# Substitutions in an antibody Fv against the ERP1 GOLD domain

The starting design was a 234-residue antibody Fv modelled against the GOLD domain of protein ERP1 from Saccharomyces cerevisiae.

Starting design: VH: EVQLVESGGGLVQPGRSLRLSCTASGFSIDDAIMDWVRQAPGKGLEWVAEIFNWGDGIHTEYAESVKGRFTISRDDSKSIVYLQMNSLRTEDTALYYCTRLHLSIPGSDITLYFDVWGKGTTVTVSS VL: DIQMTQSPSSVSASVGDRVTITCRASQSVGNLVNWYQQKPGKAPKLLIYKASTLESGVPSRFSGSGSGTDFTLTISSLQPEDFASYFCQQVSAPRSTFGGGTKVEME

Target: RKCFHKELSKGTLFQATYKAQIYDDQLQNYRDAGAQDFGVLIDIEETFDDNHLVVHQKGSASGDLTFLASDSGEHKICIQPEAGGWLIKAKTKIDVEFQV

The predicted pose of the binder on its target:
């Protein structure tokens, strides 16, 4: 689970790209996760409003996140791997790139 | 050399508590998947608990028979995995093994098995 | 939890015999089944993983087969050192489970 705090003004369009990776022992390194591996769970909370959850969605292992802030204040944006069975034990990481 | 050494077993009365320790050497436990497996006298193997990293945090899992009574934890700086056993019952009497779960994902294939075992520490719960 | 039903619970056999041990899972586990050997006073030792892959150093008289719910461990010609207990294990679910075990003992 990787979390970021962003101060957003009402009406601000927040954009980011994300990419989940899984450790591949054949490569001895991380590789991009595909559809056959796992997806992600994306949460956005308004921390100024008792951590009110405004986004709770499932996504592919990589993709774009677009969010329009409906209120001014600090937002907490979390992305975590969502896997079932043995796959929750795999080494994973999530790279996030913010768009201006 | 990779090694696991359990300690802290003993004779205790039902309802009491006991903490087991597992000291690891030859590898880092902070990026390992660590488990407890027990074996009652003359019986089979029973998985008990597991601890590993998940995302930015720590994930724990418990067998239904011990959930709510046992707590697995670790101290990465000391290379020790703990099993806190509360509200012990006679059916918790067993040899407790510390183990490491090997996980390997070469491409799209996966491998999972317990690759390192300690010698175990005996817990006897009796009046 | 996934139940692993192992049979038989014990078998009496002689050196040279073919021994077959089975495990049945209560739901599909794919090929994520391991087999362990345990001698008295010792920790279990891995024999087979992924249902049919022999661990390094395990004699070729051991073999595993199966997929889904039904799994078999076979010792093609029993040797004196093979008298031991054997356990299957599923690792498909987050909570791993073992079969009840099979004791292979001298007739």
């Amino acid at each position: 689970r990787k979390c970021f705090h962003k101060e957003l003004s009402k009406g601000t369009l927040f954009q980011a790209t994300y990419k989940a990776q899984i450790y591949d022992d054949q490569l001895q390194n991380y590789r991009d996760a595909g559809a056959q591996d796992f997806g992600v769970l994306i949460d956005i909370e308004e921390t100024f409003d008792d951590n009110h959850l405004v986004v709770h969605q499932k996504g592919s292992a990589s993709g774009d996140l677009t969010f329009l802030a409906s209120d001014s204040g600090e937002h907490k944006i979390c992305i975590q791997p969502e896997a079932g069975g043995w796959l929750i034990k795999a080494k994973t990481k999530i790279d996030v790139e913010f768009q201006v | 050399e990779v090694q696991l050494v359990e300690s802290g077993g003993g004779l205790v009365q039902p309802g009491r508590s006991l903490r087991l320790s597992c000291t690891a050497s030859g590898f880092s436990i902070d990026d390992a998947i660590m488990d407890w497996v027990r074996q009652a006298p003359g019986k089979g193997l029973e998985w008990v608990a597991e601890i590993f990293n998940w995302g930015d945090g720590i994930h724990t899992e418990y067998a239904e028979s011990v959930k709510g009574r046992f707590t697995i934890s670790r101290d990465d700086s000391k290379s020790i995995v703990y099993l806190q056993m509360n509200s012990l019952r006679t059916e918790d009497t067993a040899l407790y093994y510390c183990t490491r779960l090997h996980l390997s994902i070469p491409g799209s294939d996966i491998t999972l098995y317990f690759d390192v075992w300690g010698k175990g520490t005996t817990v006897t719960v009796s009046s | 939890d996934i139940q692993m039903t192992q049979s038989p619970s014990s078998v009496s056999a002689s050196v040279g015999d073919r021994v077959t041990i089975t495990c049945r899972a209560s739901q599909s586990v794919g090929n994520l089944v391991n087999w362990y050997q345990q001698k008295p006073g010792k920790a279990p030792k891995l024999l087979i993983y992924k249902a049919s892959t022999l661990e390094s150093g395990v004699p070729s008289r051991f073999s595993g087969s199966g997929s889904g719910t039904d799994f078999t461990l076979t010792i093609s010609s029993l040797q004196p050192e093979d008298f031991a207990s054997y356990f299957c294990q599923q690792v498909s679910a987050p909570r791993s489970t073992f079969g009840g075990g099979t004791k292979v003992e001298m007739e």

All structures and binding changes here were predicted computationally, not measured. Numbering runs sequentially along each chain.

The Fv sat mainly on the target's helical residues W86, I88 and K89. Heavy-chain I105, I110 and L112 and light-chain L32 surrounded W86, whose backbone hydrogen-bonded to that of light-chain S92. Heavy-chain F52 and W54 and light-chain P94 lay against I88, while K89 formed a salt bridge with heavy-chain E50. CDR-H3 also reached target D24, D25 and R31 through backbone hydrogen bonds.

## 1. Heavy-chain position 103

Our model estimated that L to Y at heavy-chain position 103 diminished binding. The leucine, in CDR-H3, had rested against target K89 and A90. A larger, more rigid ring may have fitted poorly there, but the variant could not be placed reliably on the target. The starting design remained the running best.

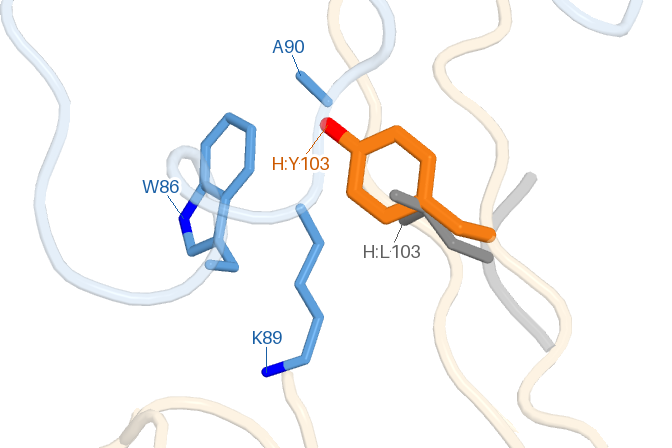
L (gray) to Y (orange) at heavy-chain position 103, with target W86, K89 and A90 in blue. Here and below, any dashes link polar atoms that lie close in one sampled model; the text counts only contacts that most of the models share.

## 2. Light-chain position 91

For V to D at light-chain position 91, the predicted change in binding was negligible. This CDR-L3 valine had grazed target W86, whereas aspartate formed a salt bridge with target K89. Heavy-chain W54 and H59 gained contacts, but light-chain P94 lost its backbone hydrogen bond to K89. That loss, or the cost of stripping water from a carboxylate, may have offset the gains. Valine was kept.

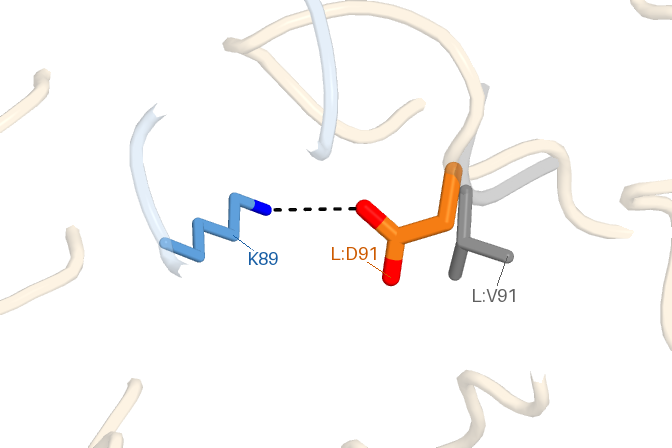
V to D at light-chain position 91, with target K89.

## 3. Heavy-chain positions 33, 54 and 105, light-chain position 92

This variant combined heavy-chain I to Y at position 33, W to M at position 54 and I to Y at position 105 with light-chain S to I at position 92. It was predicted to bind less avidly than the running best and was dropped.

Heavy-chain I33 had brushed target K89, and the other replaced residues had engaged target I22, D25, W86 and I88. No dependable pose emerged, and the decline could not be assigned to any one substitution.

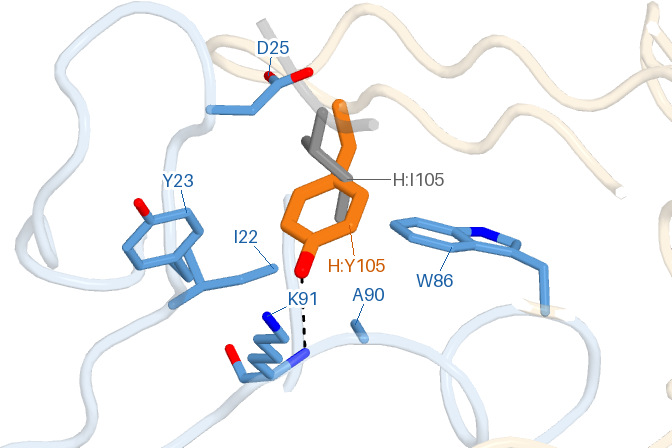
I to Y at heavy-chain position 105, with target I22, D25, W86 and their neighbours.

## 4. Heavy-chain positions 103, 105 and 110, light-chain position 94

After heavy-chain L to V at position 103, I to Y at position 105 and I to R at position 110, plus light-chain P to Q at position 94, computed binding was worse than that of the running best.

The original nonpolar residues had covered target I22, G85, W86 and I88 through A90. More polar replacements may have suited that surface poorly, but their placement was uncertain and their effects inseparable. None was kept.

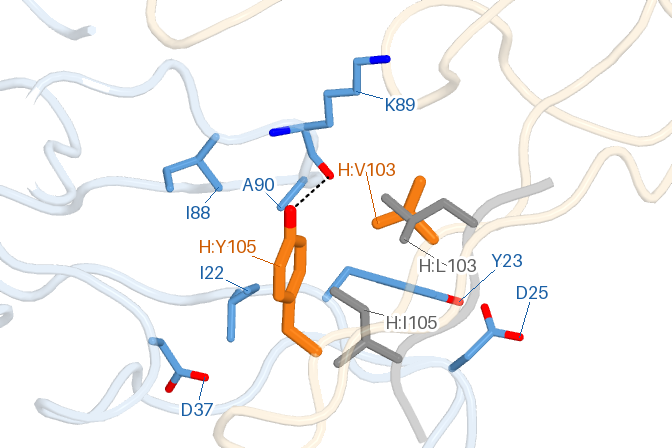
Heavy-chain I to Y at position 105 and L to V at position 103, with target residues including I22, D25, K89 and A90.

## 5. Heavy-chain position 31

Carrying D to E at heavy-chain position 31, the Fv was expected to bind much like the running best. The CDR-H1 aspartate had only skimmed target K91, and the longer glutamate found no consistent partner, as might happen at an exposed rim. Heavy-chain W54 and H59 picked up contacts without evident benefit. Aspartate stayed.

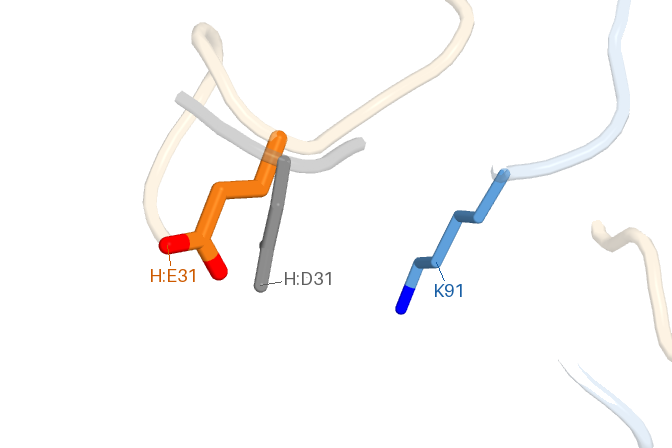
D to E at heavy-chain position 31, with target K91.

## 6. Heavy-chain position 104

Applied to the running best, S to E at heavy-chain position 104 was modelled as binding-neutral. Serine had lightly touched target D25, and glutamate settled against it despite their like charges. Heavy-chain H59 gained contact with target I88, but heavy-chain I105 left target I22, and light-chain S92 and P94 lost their backbone hydrogen bonds. The contacts did not explain why this cost so little. Serine was retained.

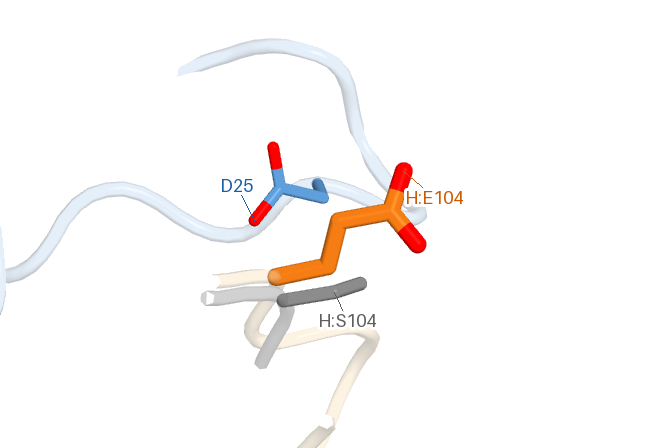
S to E at heavy-chain position 104, with target D25.

## 7. Heavy-chain position 106

Our model estimated that P to L at heavy-chain position 106 boosted binding slightly. The CDR-H3 proline had leaned on target Q26, and leucine reached D25 as well. Its longer, more flexible side chain probably covered this target loop a little better. The variant became the running best.

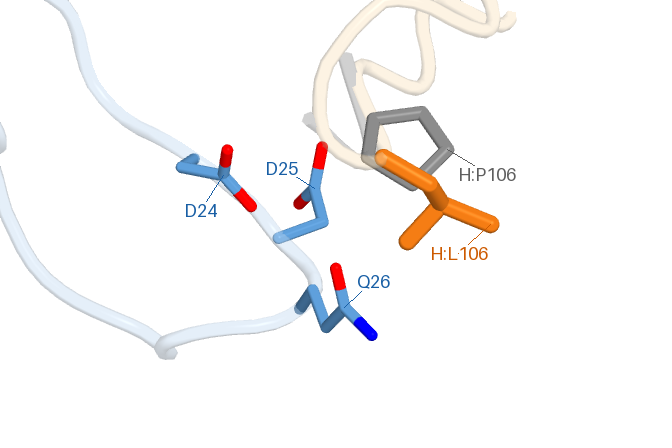
P to L at heavy-chain position 106, with target D24, D25 and Q26.

## 8. Light-chain position 91

For V to Y at light-chain position 91, the prediction was a decrease in binding. Marginal contact with target W86 gave way to marginal contact with K89. Heavy-chain I33, W54 and L101 gained packing, but heavy-chain L112 and light-chain L32 came away from W86, and heavy-chain E50 lost its packing against K89. Since the smaller aspartate had been tolerated, bulk was the likelier problem. Valine again stayed.

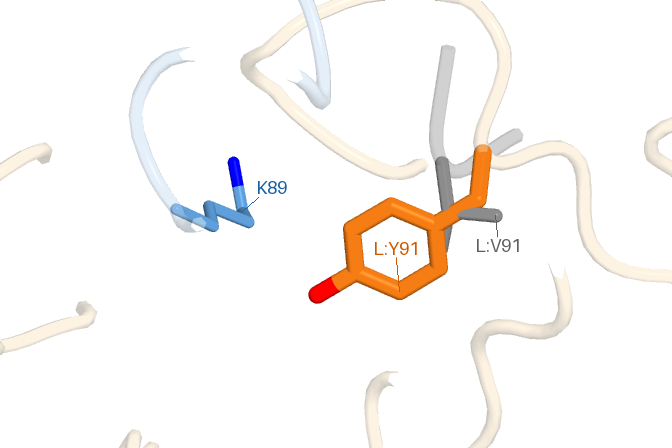
V to Y at light-chain position 91, with target K89.

## 9. Heavy-chain position 110

The variant with I to N at heavy-chain position 110 was predicted to bind about as well as the running best. Asparagine lay against target W86 as isoleucine had, suggesting that this CDR-H3 site did not require a hydrophobic residue. Elsewhere in the heavy chain, D56 engaged target R1, W54 left target I88, and G107 switched a hydrogen bond from target R31 to Q26. The substitution was not adopted.

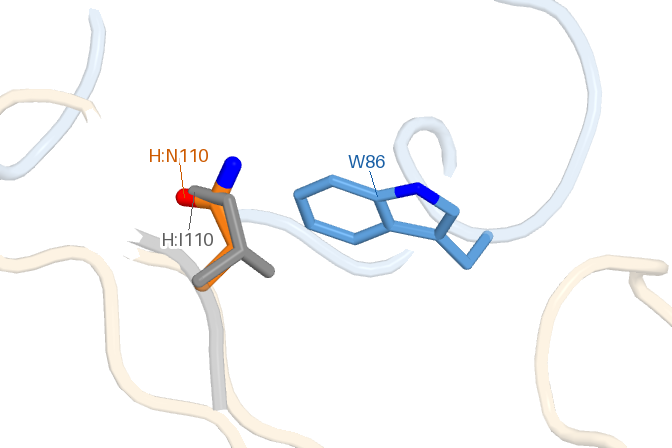
I to N at heavy-chain position 110, with target W86.

## 10. Heavy-chain position 101

After L to W at heavy-chain position 101, modelled binding was on par with that of the running best. Tryptophan pressed against target K89, which the CDR-H3 leucine had scarcely reached, and heavy-chain I33 and W54 added contacts. However, heavy-chain E50 lost packing on K89, L112 left target W86, and G107 lost its bond to target R31. The large ring apparently just traded contacts, and leucine was kept.

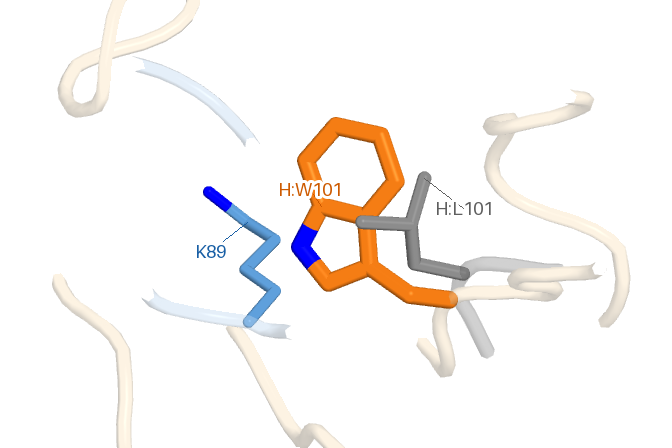
L to W at heavy-chain position 101, with target K89.

## 11. Light-chain position 32

Carrying L to S at light-chain position 32, the Fv was predicted to be a weaker binder than the running best. This CDR-L1 leucine had flanked target W86. The variant gave no trustworthy pose, but a small polar serine would plausibly leave part of the indole ring uncovered. Leucine stayed.

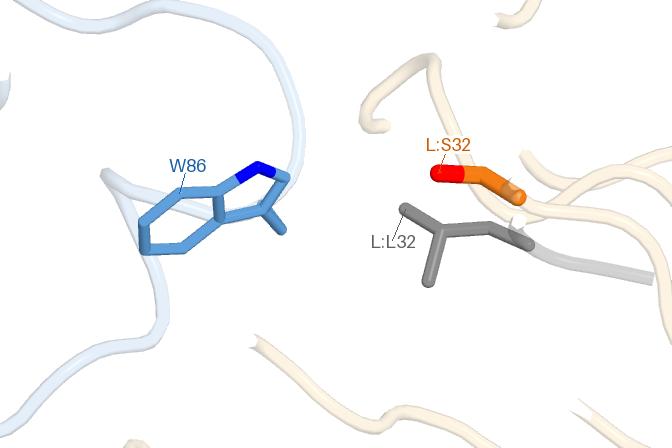
L to S at light-chain position 32, with target W86.

## 12. Heavy-chain position 105

Applied to the running best, I to F at heavy-chain position 105 strongly disfavored predicted binding. Isoleucine had nestled against target I22 and W86 while its backbone hydrogen-bonded to D25. The new geometry was unresolved, but a ring too large for this spot could have disrupted the packing and the backbone bonds together. The tyrosine-bearing variants 3 and 4 fitted that reading. Isoleucine was retained.

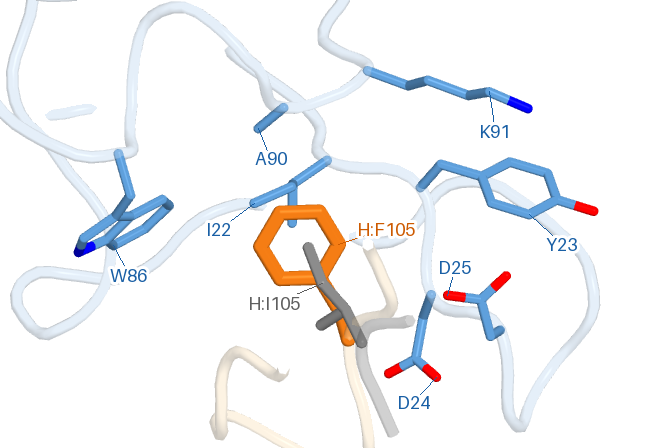
I to F at heavy-chain position 105, with target I22, D25, W86 and surrounding residues.

## 13. Heavy-chain position 56

Our model estimated that D to Q at heavy-chain position 56 boosted binding. Both residues made only glancing contact with target R1, so direct contacts did not explain the gain. Nearby, heavy-chain W54 left target I88, settled against K91 and hydrogen-bonded to the backbone of K89. The longer, neutral glutamine may have let CDR-H2 sit differently. This variant became the running best.

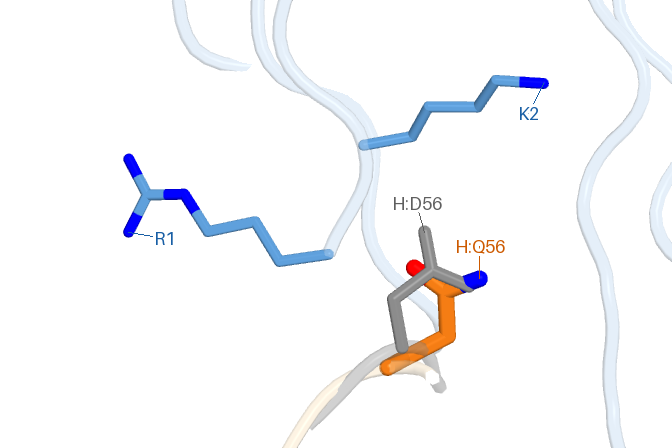
D to Q at heavy-chain position 56, with target R1 and K2.

## 14. Heavy-chain positions 55, 104 and 110, light-chain position 93

For heavy-chain G to D at position 55, S to K at position 104 and I to P at position 110, together with light-chain A to G at position 93, the prediction was an increase in binding.

Heavy-chain K104 formed a salt bridge with target D25, which serine had merely brushed. Heavy-chain P110 preserved the packing on target W86, and D55 grazed target T92 and K93 where glycine had lacked a steady partner. Light-chain G93 kept alanine's faint contacts. Heavy-chain E61, L101 and I105 gained packing on target I88, K89 and A90, respectively. The charge pairing was a plausible contributor, but no variant isolated it. All four substitutions were carried forward.

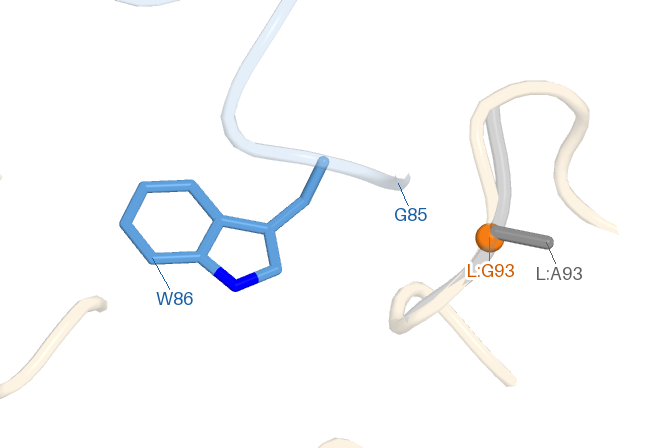
A to G at light-chain position 93, with target G85 and W86.

## 15. Heavy-chain positions 30, 54 and 105, light-chain position 92

This variant combined heavy-chain D to S at position 30, W to N at position 54 and I to V at position 105 with light-chain S to Q at position 92. It was expected to bind less avidly than the running best and was set aside.

Heavy-chain N54 lost tryptophan's contacts with target K89 and K91 and only skimmed I88. The shorter V105 kept its backbone bonds but no longer reached target A90. Heavy-chain position 30 still lacked a steady partner, and light-chain Q92 kept the backbone bond to target W86. Heavy-chain D55 and S108 gained contacts, while L112 left target K89. Smaller side chains at positions 54 and 105 may have loosened the fit, though neither was tested alone.

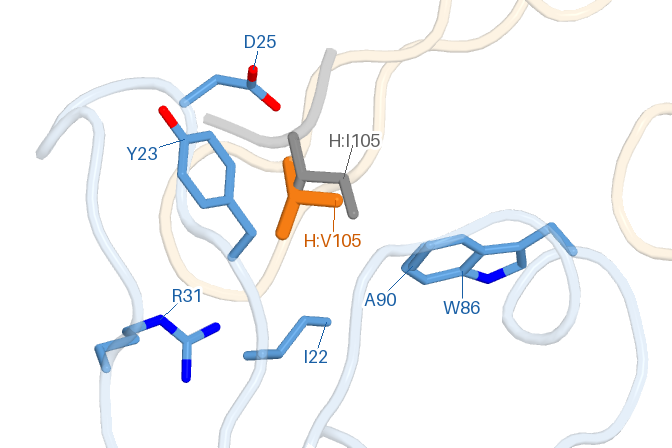
I to V at heavy-chain position 105, with target residues including I22, D25, W86 and A90.

## The final design and what the predictions favored

Variant 14 was the overall best, with predicted binding far better than the start's and an interface modelled with moderate confidence. It carried heavy-chain D55, Q56, K104, L106 and P110 and light-chain G93.

Final design: VH: EVQLVESGGGLVQPGRSLRLSCTASGFSIDDAIMDWVRQAPGKGLEWVAEIFNWDQGIHTEYAESVKGRFTISRDDSKSIVYLQMNSLRTEDTALYYCTRLHLKILGSDPTLYFDVWGKGTTVTVSS VL: DIQMTQSPSSVSASVGDRVTITCRASQSVGNLVNWYQQKPGKAPKLLIYKASTLESGVPSRFSGSGSGTDFTLTISSLQPEDFASYFCQQVSGPRSTFGGGTKVEME

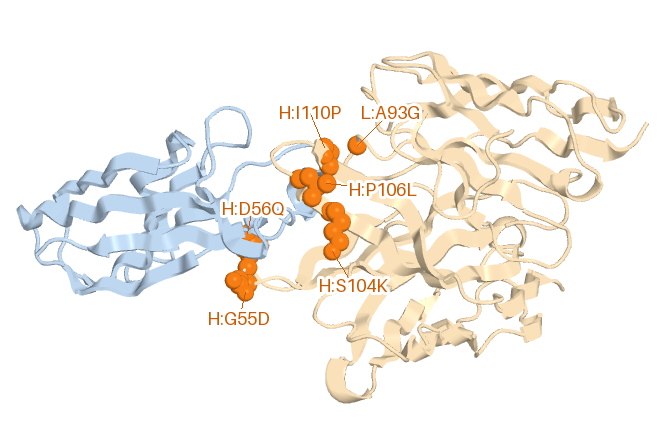
The final complex, with the target pale blue, the Fv pale orange and side chains that differ from the start as orange spheres.

The predictions favored a nonpolar enclosure for target W86, built from heavy-chain L103, I105, P110 and L112 and light-chain L32, although position 110 also tolerated asparagine. Target K89 was held by the acidic heavy-chain E50 and hydrophobic neighbours, with W54 bonded to its backbone. At target D24 through Q26, the favored arrangement combined CDR-H3 backbone hydrogen bonds with leucine at heavy-chain position 106 and, less certainly, a positive charge at 104. Glutamine was preferred to aspartate at heavy-chain position 56.

The predictions argued most strongly against an aromatic ring in place of heavy-chain I105. They also disfavored tyrosine at heavy-chain position 103 or light-chain position 91, and serine at light-chain position 32. Extra contact with target K89 brought no predicted gain when existing contacts around W86 or K89 were lost in exchange.